# Mutational analysis of a nanobody designed against a Streptomyces transcriptional regulator

Target, a transcriptional regulator from Streptomyces: MSSASDAVGLRRARFARRLPATLAALAGPHHGAVSLPLHLAWSGLREFDLDHPRLRMSCYRIALAEGSHDDLVEYLNRDLILAMWPILRTLISRDIRDVWENAFGELKELDD

Starting nanobody, numbered sequentially along the chain: EVQLVESGGGLVQAGGSLRLSCVASGIGANLYAMAWYRQPPGNERDWVATIVRKRRSYADSVKGRFTVSRDNAKNTLYLQMNSLEPEDTATYYCWDILKNIWGQGTLVTVSS

The predicted pose of the binder on its target:
Amino acid sequence: MSSASDAVGLRRARFARRLPATLAALAGPHHGAVSLPLHLAWSGLREFDLDHPRLRMSCYRIALAEGSHDDLVEYLNRDLILAMWPILRTLISRDIRDVWENAFGELKELDD
Amino acid sequence: EVQLVESGGGLVQAGGSLRLSCVASGIGANLYAMAWYRQPPGNERDWVATIVRKRRSYADSVKGRFTVSRDNAKNTLYLQMNSLEPEDTATYYCWDILKNIWGQGTLVTVSS
Repeated sequence: MSSASDAVGLRRARFARRLPATLAALAGPHHGAVSLPLHLAWSGLREFDLDHPRLRMSCYRIALAEGSHDDLVEYLNRDLILAMWPILRTLISRDIRDVWENAFGELKELDD
Repeated sequence: EVQLVESGGGLVQAGGSLRLSCVASGIGANLYAMAWYRQPPGNERDWVATIVRKRRSYADSVKGRFTVSRDNAKNTLYLQMNSLEPEDTATYYCWDILKNIWGQGTLVTVSS
């Protein structure tokens, strides 16, 4: 009944339950300051300036790793996640990356 | 270092068409993830259109009338605006999403 493959499956199912229905549902801000709620700000850094590329990347990495469905919908933006994904995908766990890429082929598509 | 310069604005009659250009120059300039915003007189900047990789998205108010595109050989982003309405009057800005660089803007005035 239980095994290492069961643990991986449970972990991936947990991540999949957090996914938005579509990337378009990610209607978070394009720019400006974002204050992440305390449950996402374990390190103590809660404020992120989305106009600063490194801070924006950190905000997105934290939200993808720790955010609930509602957190993702509130704080992430479709156009930003698409633009940043080539780098973001190297900064999150393989399980999270695979879950998102399997659900949203847009994240792996090449340009014109 | 990277600079964005909009052009193509002007006075146009309602129902008319106009094509805006945004030329990216400087070391590292590219059009990978770009957006158009507009600022109506006395108002905040509003999102108009985004192009990231091969994906294009539009604000509801401009869907079916505006088309974003790019020519990578010329390092130029375009906004084709058809069926223009007086409510489209604004200064139009291009934005490099990843670099967080804005152009100076180009004024579009739509008369009735």

All structures and outcomes were computed, and none was confirmed by experiment.

## 1. Arginine 55 to aspartate

The candidate changing arginine 55 to aspartate in CDR2 was predicted to be an equivalent binder. Arginine had formed a salt bridge with target Glu109 but lay near the like-charged target Arg78. Aspartate paired with Arg78 instead, plausibly an even trade. The starting design remained the current lead.

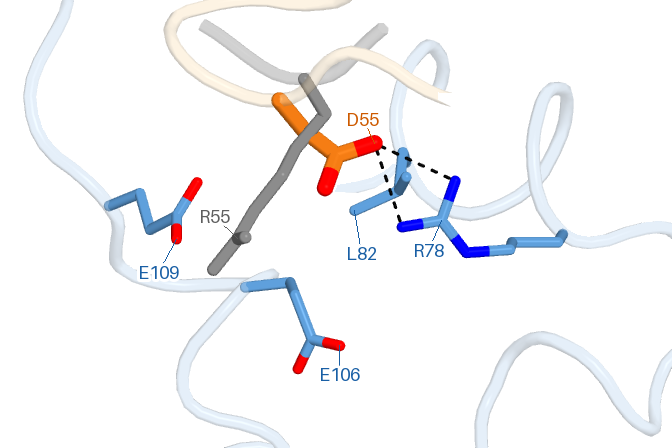
Arginine 55 (gray) to aspartate (orange), with target Arg78, Leu82, Glu106 and Glu109 (blue). In every panel, a dashed line is a polar contact in that particular model; the text counts only contacts that most of the models share.

## 2. Leucine 98 to alanine

Compared with the current lead, leucine 98 to alanine in CDR3 produced looser predicted binding. Leucine had rested against target Ala83 and Met84, a hydrophobic patch that a methyl group probably could not cover. The candidate could not be placed reliably on the target.

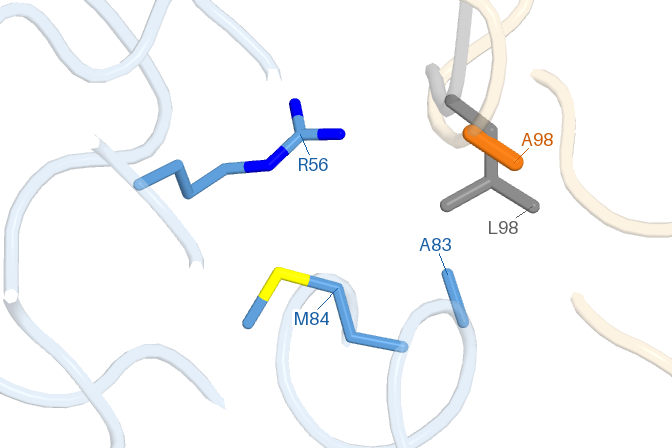
Leucine 98 to alanine, with target Arg56, Ala83 and Met84.

## 3. Valine 52 to isoleucine

Valine 52 to isoleucine in CDR2 made no appreciable change to modelled binding. The longer side chain kept target Ala83 but exchanged target Leu82 for Asp79, apparently redistributing the packing without adding to it. The mutation was not retained.

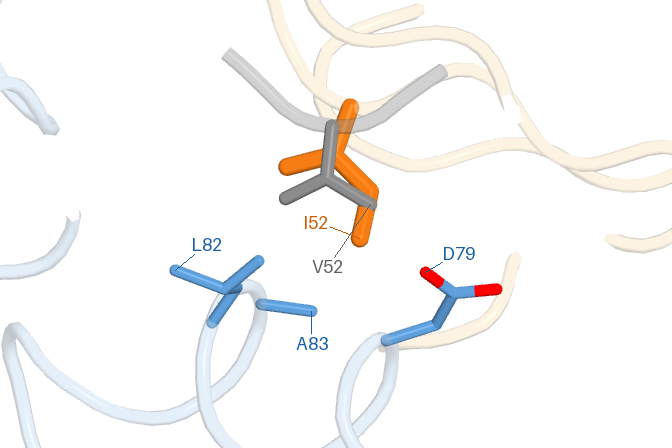
Valine 52 to isoleucine, with target Asp79, Leu82 and Ala83.

## 4. Serine 57 to threonine

Serine 57 to threonine in CDR2 was predicted to weaken binding. Serine had formed a hydrogen bond with target Asp79. Threonine also carries a hydroxyl, but no dependable model of the complex emerged, and the contacts left the decline unexplained.

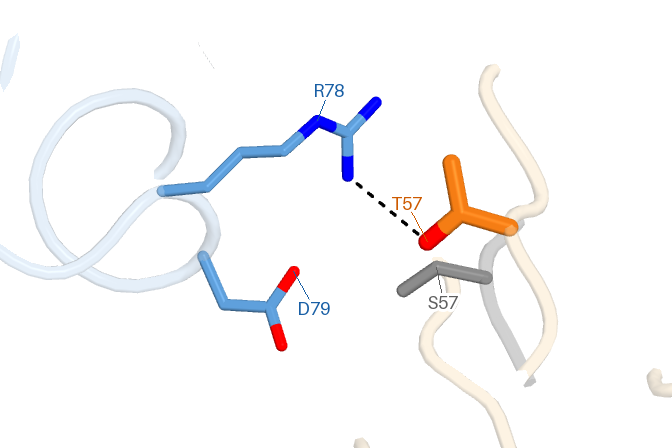
Serine 57 to threonine, with target Arg78 and Asp79.

## 5. Serine 57 to glycine

The candidate changing serine 57 to glycine was computed to be an impaired binder. Its placement was uncertain. Glycine removed the hydroxyl that had bonded to target Asp79 and offered no side chain in return, which may account for the loss.

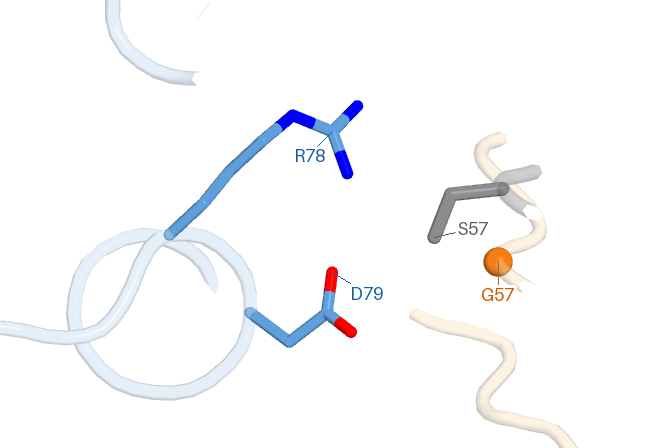
Serine 57 to glycine, with target Arg78 and Asp79.

## 6. Leucine 98 to phenylalanine

Relative to the current lead, leucine 98 to phenylalanine produced far looser predicted binding. No well-defined binding mode was found. Hydrophobicity alone seemed insufficient beside target Ala83 and Met84, where a rigid ring may have fitted less readily than leucine.

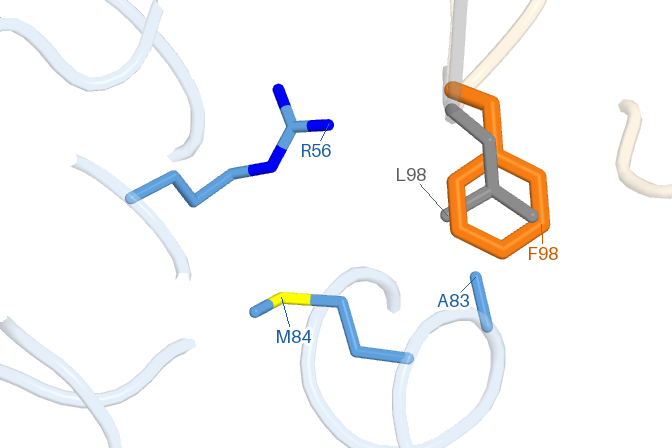
Leucine 98 to phenylalanine, with target Arg56, Ala83 and Met84.

## 7. Arginine 55 to alanine

Arginine 55 to alanine gave a better predicted binder. Alanine made no persistent contact, giving up the salt bridge to target Glu109, and binder Arg53 lost hydrogen bonds to the backbone of target Leu82 and Glu106. Removing both bulk and positive charge near target Arg78 presumably outweighed these losses. This candidate became the current lead.

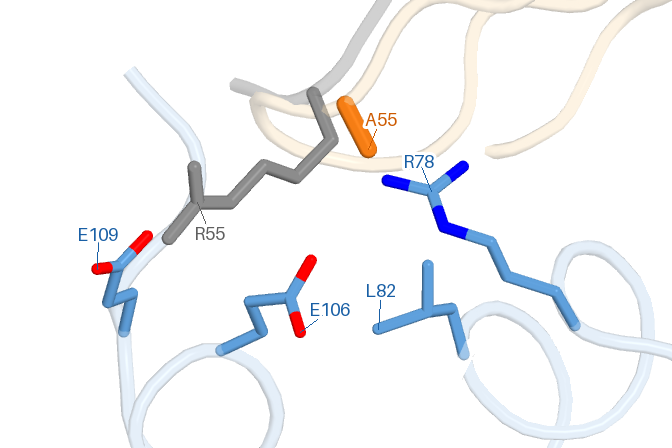
Arginine 55 to alanine, with target Arg78, Leu82, Glu106 and Glu109.

## 8. Isoleucine 97 to arginine

Isoleucine 97 to arginine in CDR3 was predicted to weaken binding severely. Isoleucine had only grazed target Leu80, so lost packing hardly explained the effect. A long, charged side chain may have been difficult to accommodate, although the complex was too uncertain to show this.

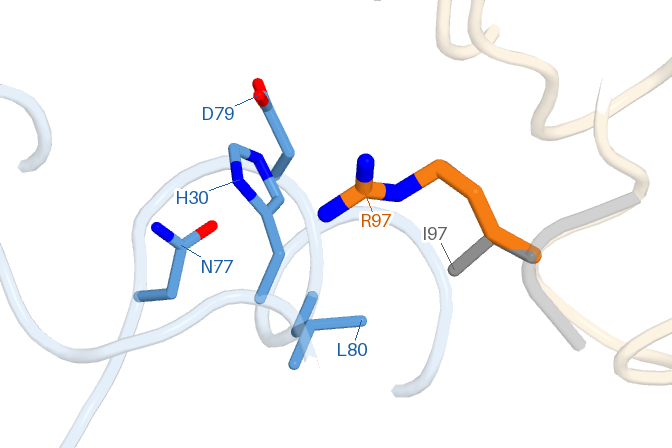
Isoleucine 97 to arginine, superimposed on the earlier design's pose, with target His30, Asn77, Asp79 and Leu80.

## 9. Serine 57 to isoleucine

The candidate changing serine 57 to isoleucine was predicted to be a greatly improved binder. In the current lead, serine merely brushed target Arg78, whereas isoleucine packed against target Arg78, Leu82 and Glu106. The leucine and the aliphatic stems of the two charged residues probably offered a nonpolar surface. Binder Trp47, Ala55 and Ile97 also gained packing, and the mutation was carried forward.

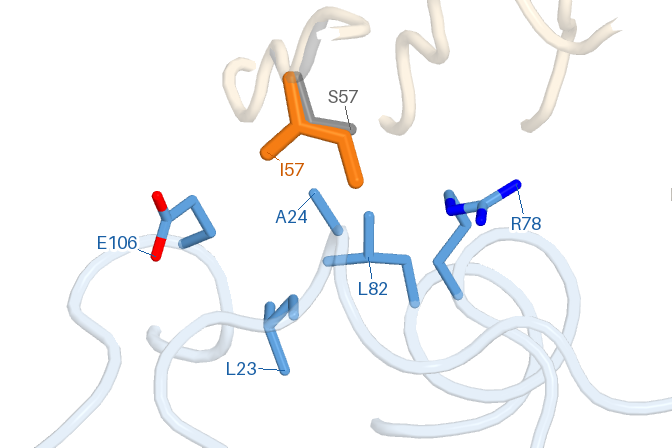
Serine 57 to isoleucine, with the old binder superimposed on the new pose beside target Leu23, Ala24, Arg78, Leu82 and Glu106.

## 10. Valine 52 to isoleucine

Against the current lead, now containing Ala55 and Ile57, valine 52 to isoleucine produced equivalent predicted binding. Isoleucine kept target Leu82 and Ala83 and added Asp79, but the nanobody shifted. Gains by binder Tyr32 and Arg53 seemingly offset losses that included the hydrogen bond from binder Tyr37 to target Asp79. Valine was kept.

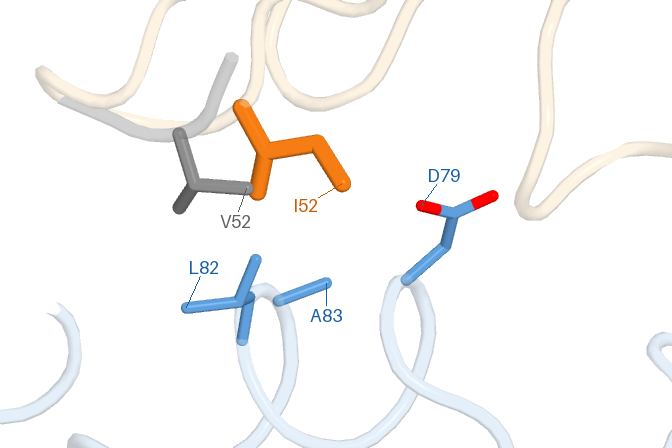
Valine 52 to isoleucine, with target Asp79, Leu82 and Ala83.

## 11. Arginine 53 to glycine

Arginine 53 to glycine in CDR2 yielded a better modelled binder. Arginine had made only glancing contact with target Asp111, and glycine lay lightly along target residues 109 to 112. Binder Tyr32 gained a hydrogen bond to the backbone of target Leu110 and packed against Leu110 and Asp112, suggesting that the target's C-terminal tail now had room to approach. This candidate became the current lead.

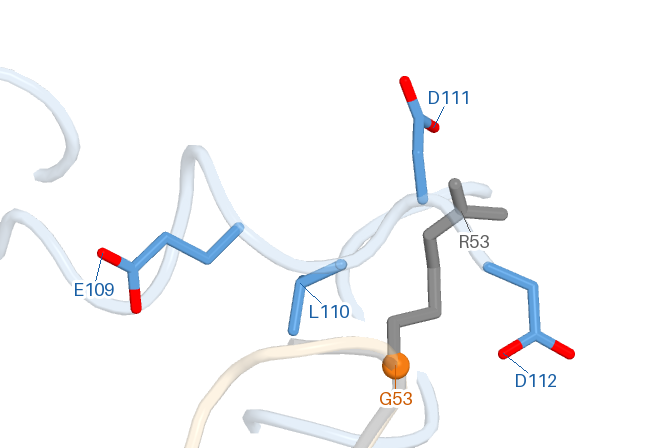
Arginine 53 to glycine, with target Glu109, Leu110, Asp111 and Asp112.

## 12. Glycine 53 to serine

Glycine 53 to serine was predicted to leave binding about the same. Serine hydrogen-bonded to the backbone of target Glu109 and contacted target Leu110. In an apparently even exchange, binder Ala55 lost its backbone bond to Glu109 and binder Tyr32 its packing against Leu110. Glycine was retained.

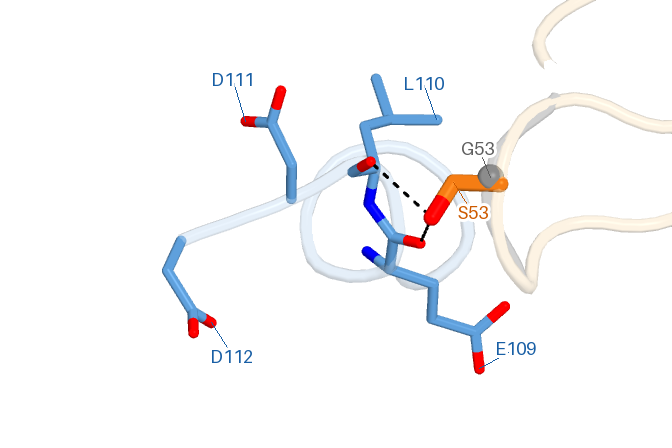
Glycine 53 to serine, with target Glu109, Leu110, Asp111 and Asp112.

## 13. Leucine 98 to aspartate

The candidate changing leucine 98 to aspartate was computed to be a severely impaired binder. Leucine had covered target Ala83, where a carboxylate would probably shed water with little compensation. No reliable arrangement of the complex was obtained.

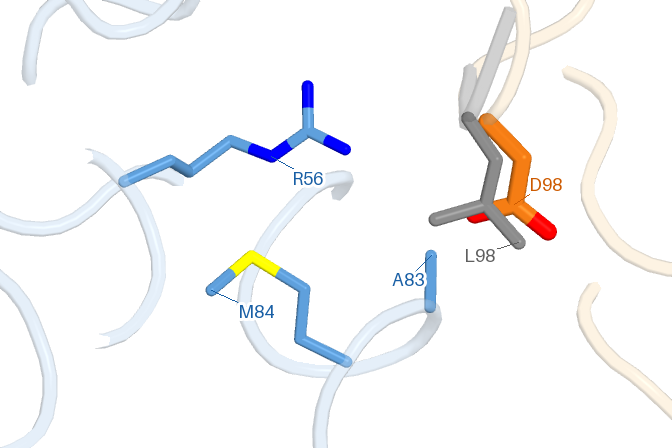
Leucine 98 to aspartate, superimposed on the earlier design's pose, with target Arg56, Ala83 and Met84.

## 14. Leucine 98 to isoleucine

Leucine 98 to isoleucine produced predicted binding comparable to that of the current lead. Isoleucine only skimmed target Arg56 and Ala83, while binder Trp102 gained contact with target His30. An aliphatic side chain of the same size thus appeared acceptable, but leucine stayed.

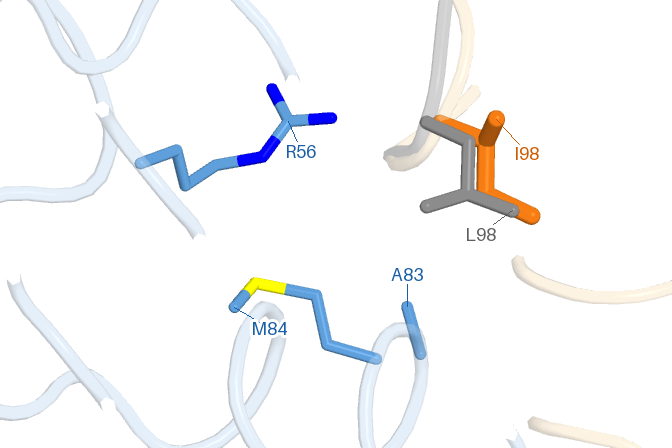
Leucine 98 to isoleucine, with target Arg56, Ala83 and Met84.

## 15. Tyrosine 32 to arginine

Tyrosine 32 to arginine in CDR1 brought essentially no change in expected binding. Arginine preserved the hydrogen bond to the backbone of target Leu110 but not the ring's packing. New contacts from binder Lys54 to target Asp112 and from binder Ala55 to target Glu109 may have compensated. The mutation was not adopted.

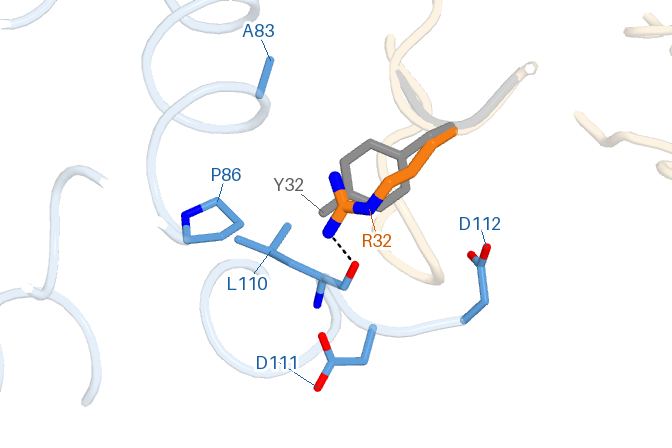
Tyrosine 32 to arginine, with target Ala83, Pro86, Leu110, Asp111 and Asp112.

## 16. Tryptophan 95 to tyrosine

Tryptophan 95 to tyrosine in CDR3 was predicted to leave binding largely unchanged. Tryptophan had lain against target His30 and Asp79. Tyrosine kept only His30 but added a hydrogen bond to it, and binder Trp102 also reached this histidine, perhaps balancing the loss. The current lead stood.

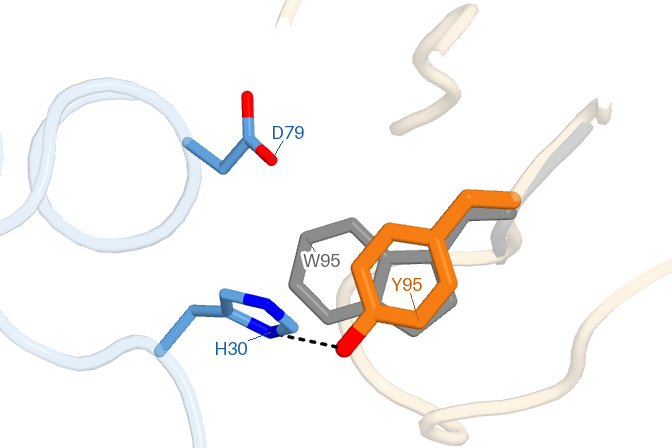
Tryptophan 95 to tyrosine, with target His30 and Asp79.

## 17. Alanine 55 to tyrosine

The candidate changing alanine 55 to tyrosine was predicted to be a much poorer binder. The ring reached target Leu82 and Glu106, but the backbone hydrogen bond to target Glu109 disappeared. Binder Ile57 lost its packing against Leu82 and Glu106, suggesting that tyrosine had crowded it off that surface. Alanine was kept.

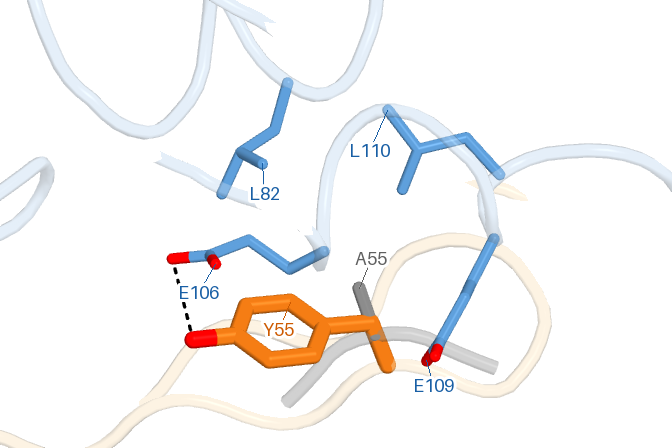
Alanine 55 to tyrosine, with target Leu82, Glu106, Glu109 and Leu110.

## Final design and target preferences

The best design combined arginine 55 to alanine, serine 57 to isoleucine and arginine 53 to glycine, and was predicted to bind far better than the starting nanobody.

Final sequence: EVQLVESGGGLVQAGGSLRLSCVASGIGANLYAMAWYRQPPGNERDWVATIVGKARIYADSVKGRFTVSRDNAKNTLYLQMNSLEPEDTATYYCWDILKNIWGQGTLVTVSS

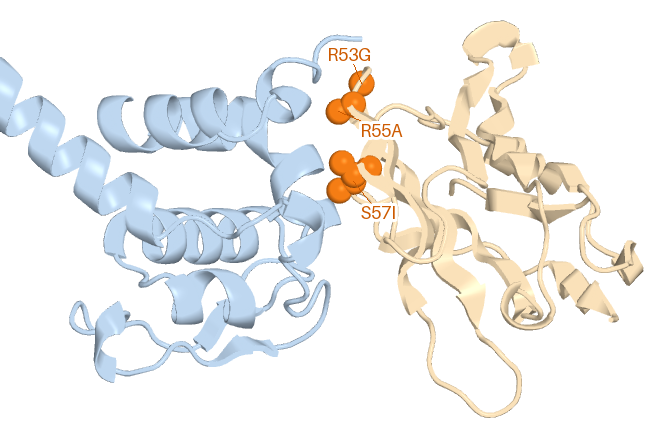
The final complex, with the target in pale blue, the binder in pale orange and the mutated side chains as orange spheres.

In the final model, binder Tyr37 and Thr50 hydrogen-bonded to target Asp79, while binder Ala33, Val52, Ile97 and Leu98 gathered around target Ala83. Binder Tyr32 and the backbones of binder Lys54 and Ala55 held the target's tail through hydrogen bonds to its main chain.

The predictions favored a binder with isoleucine at position 57 against target Arg78, Leu82 and Glu106, and small residues at positions 53 and 55, despite the acidic tail nearby. They also favored a medium-sized aliphatic side chain at 98, and tolerated isoleucine at 52, arginine at 32 and tyrosine at 95. They disfavored tyrosine at 55, arginine at 97, and alanine, phenylalanine or aspartate at 98, as well as threonine or glycine at 57 in the starting design.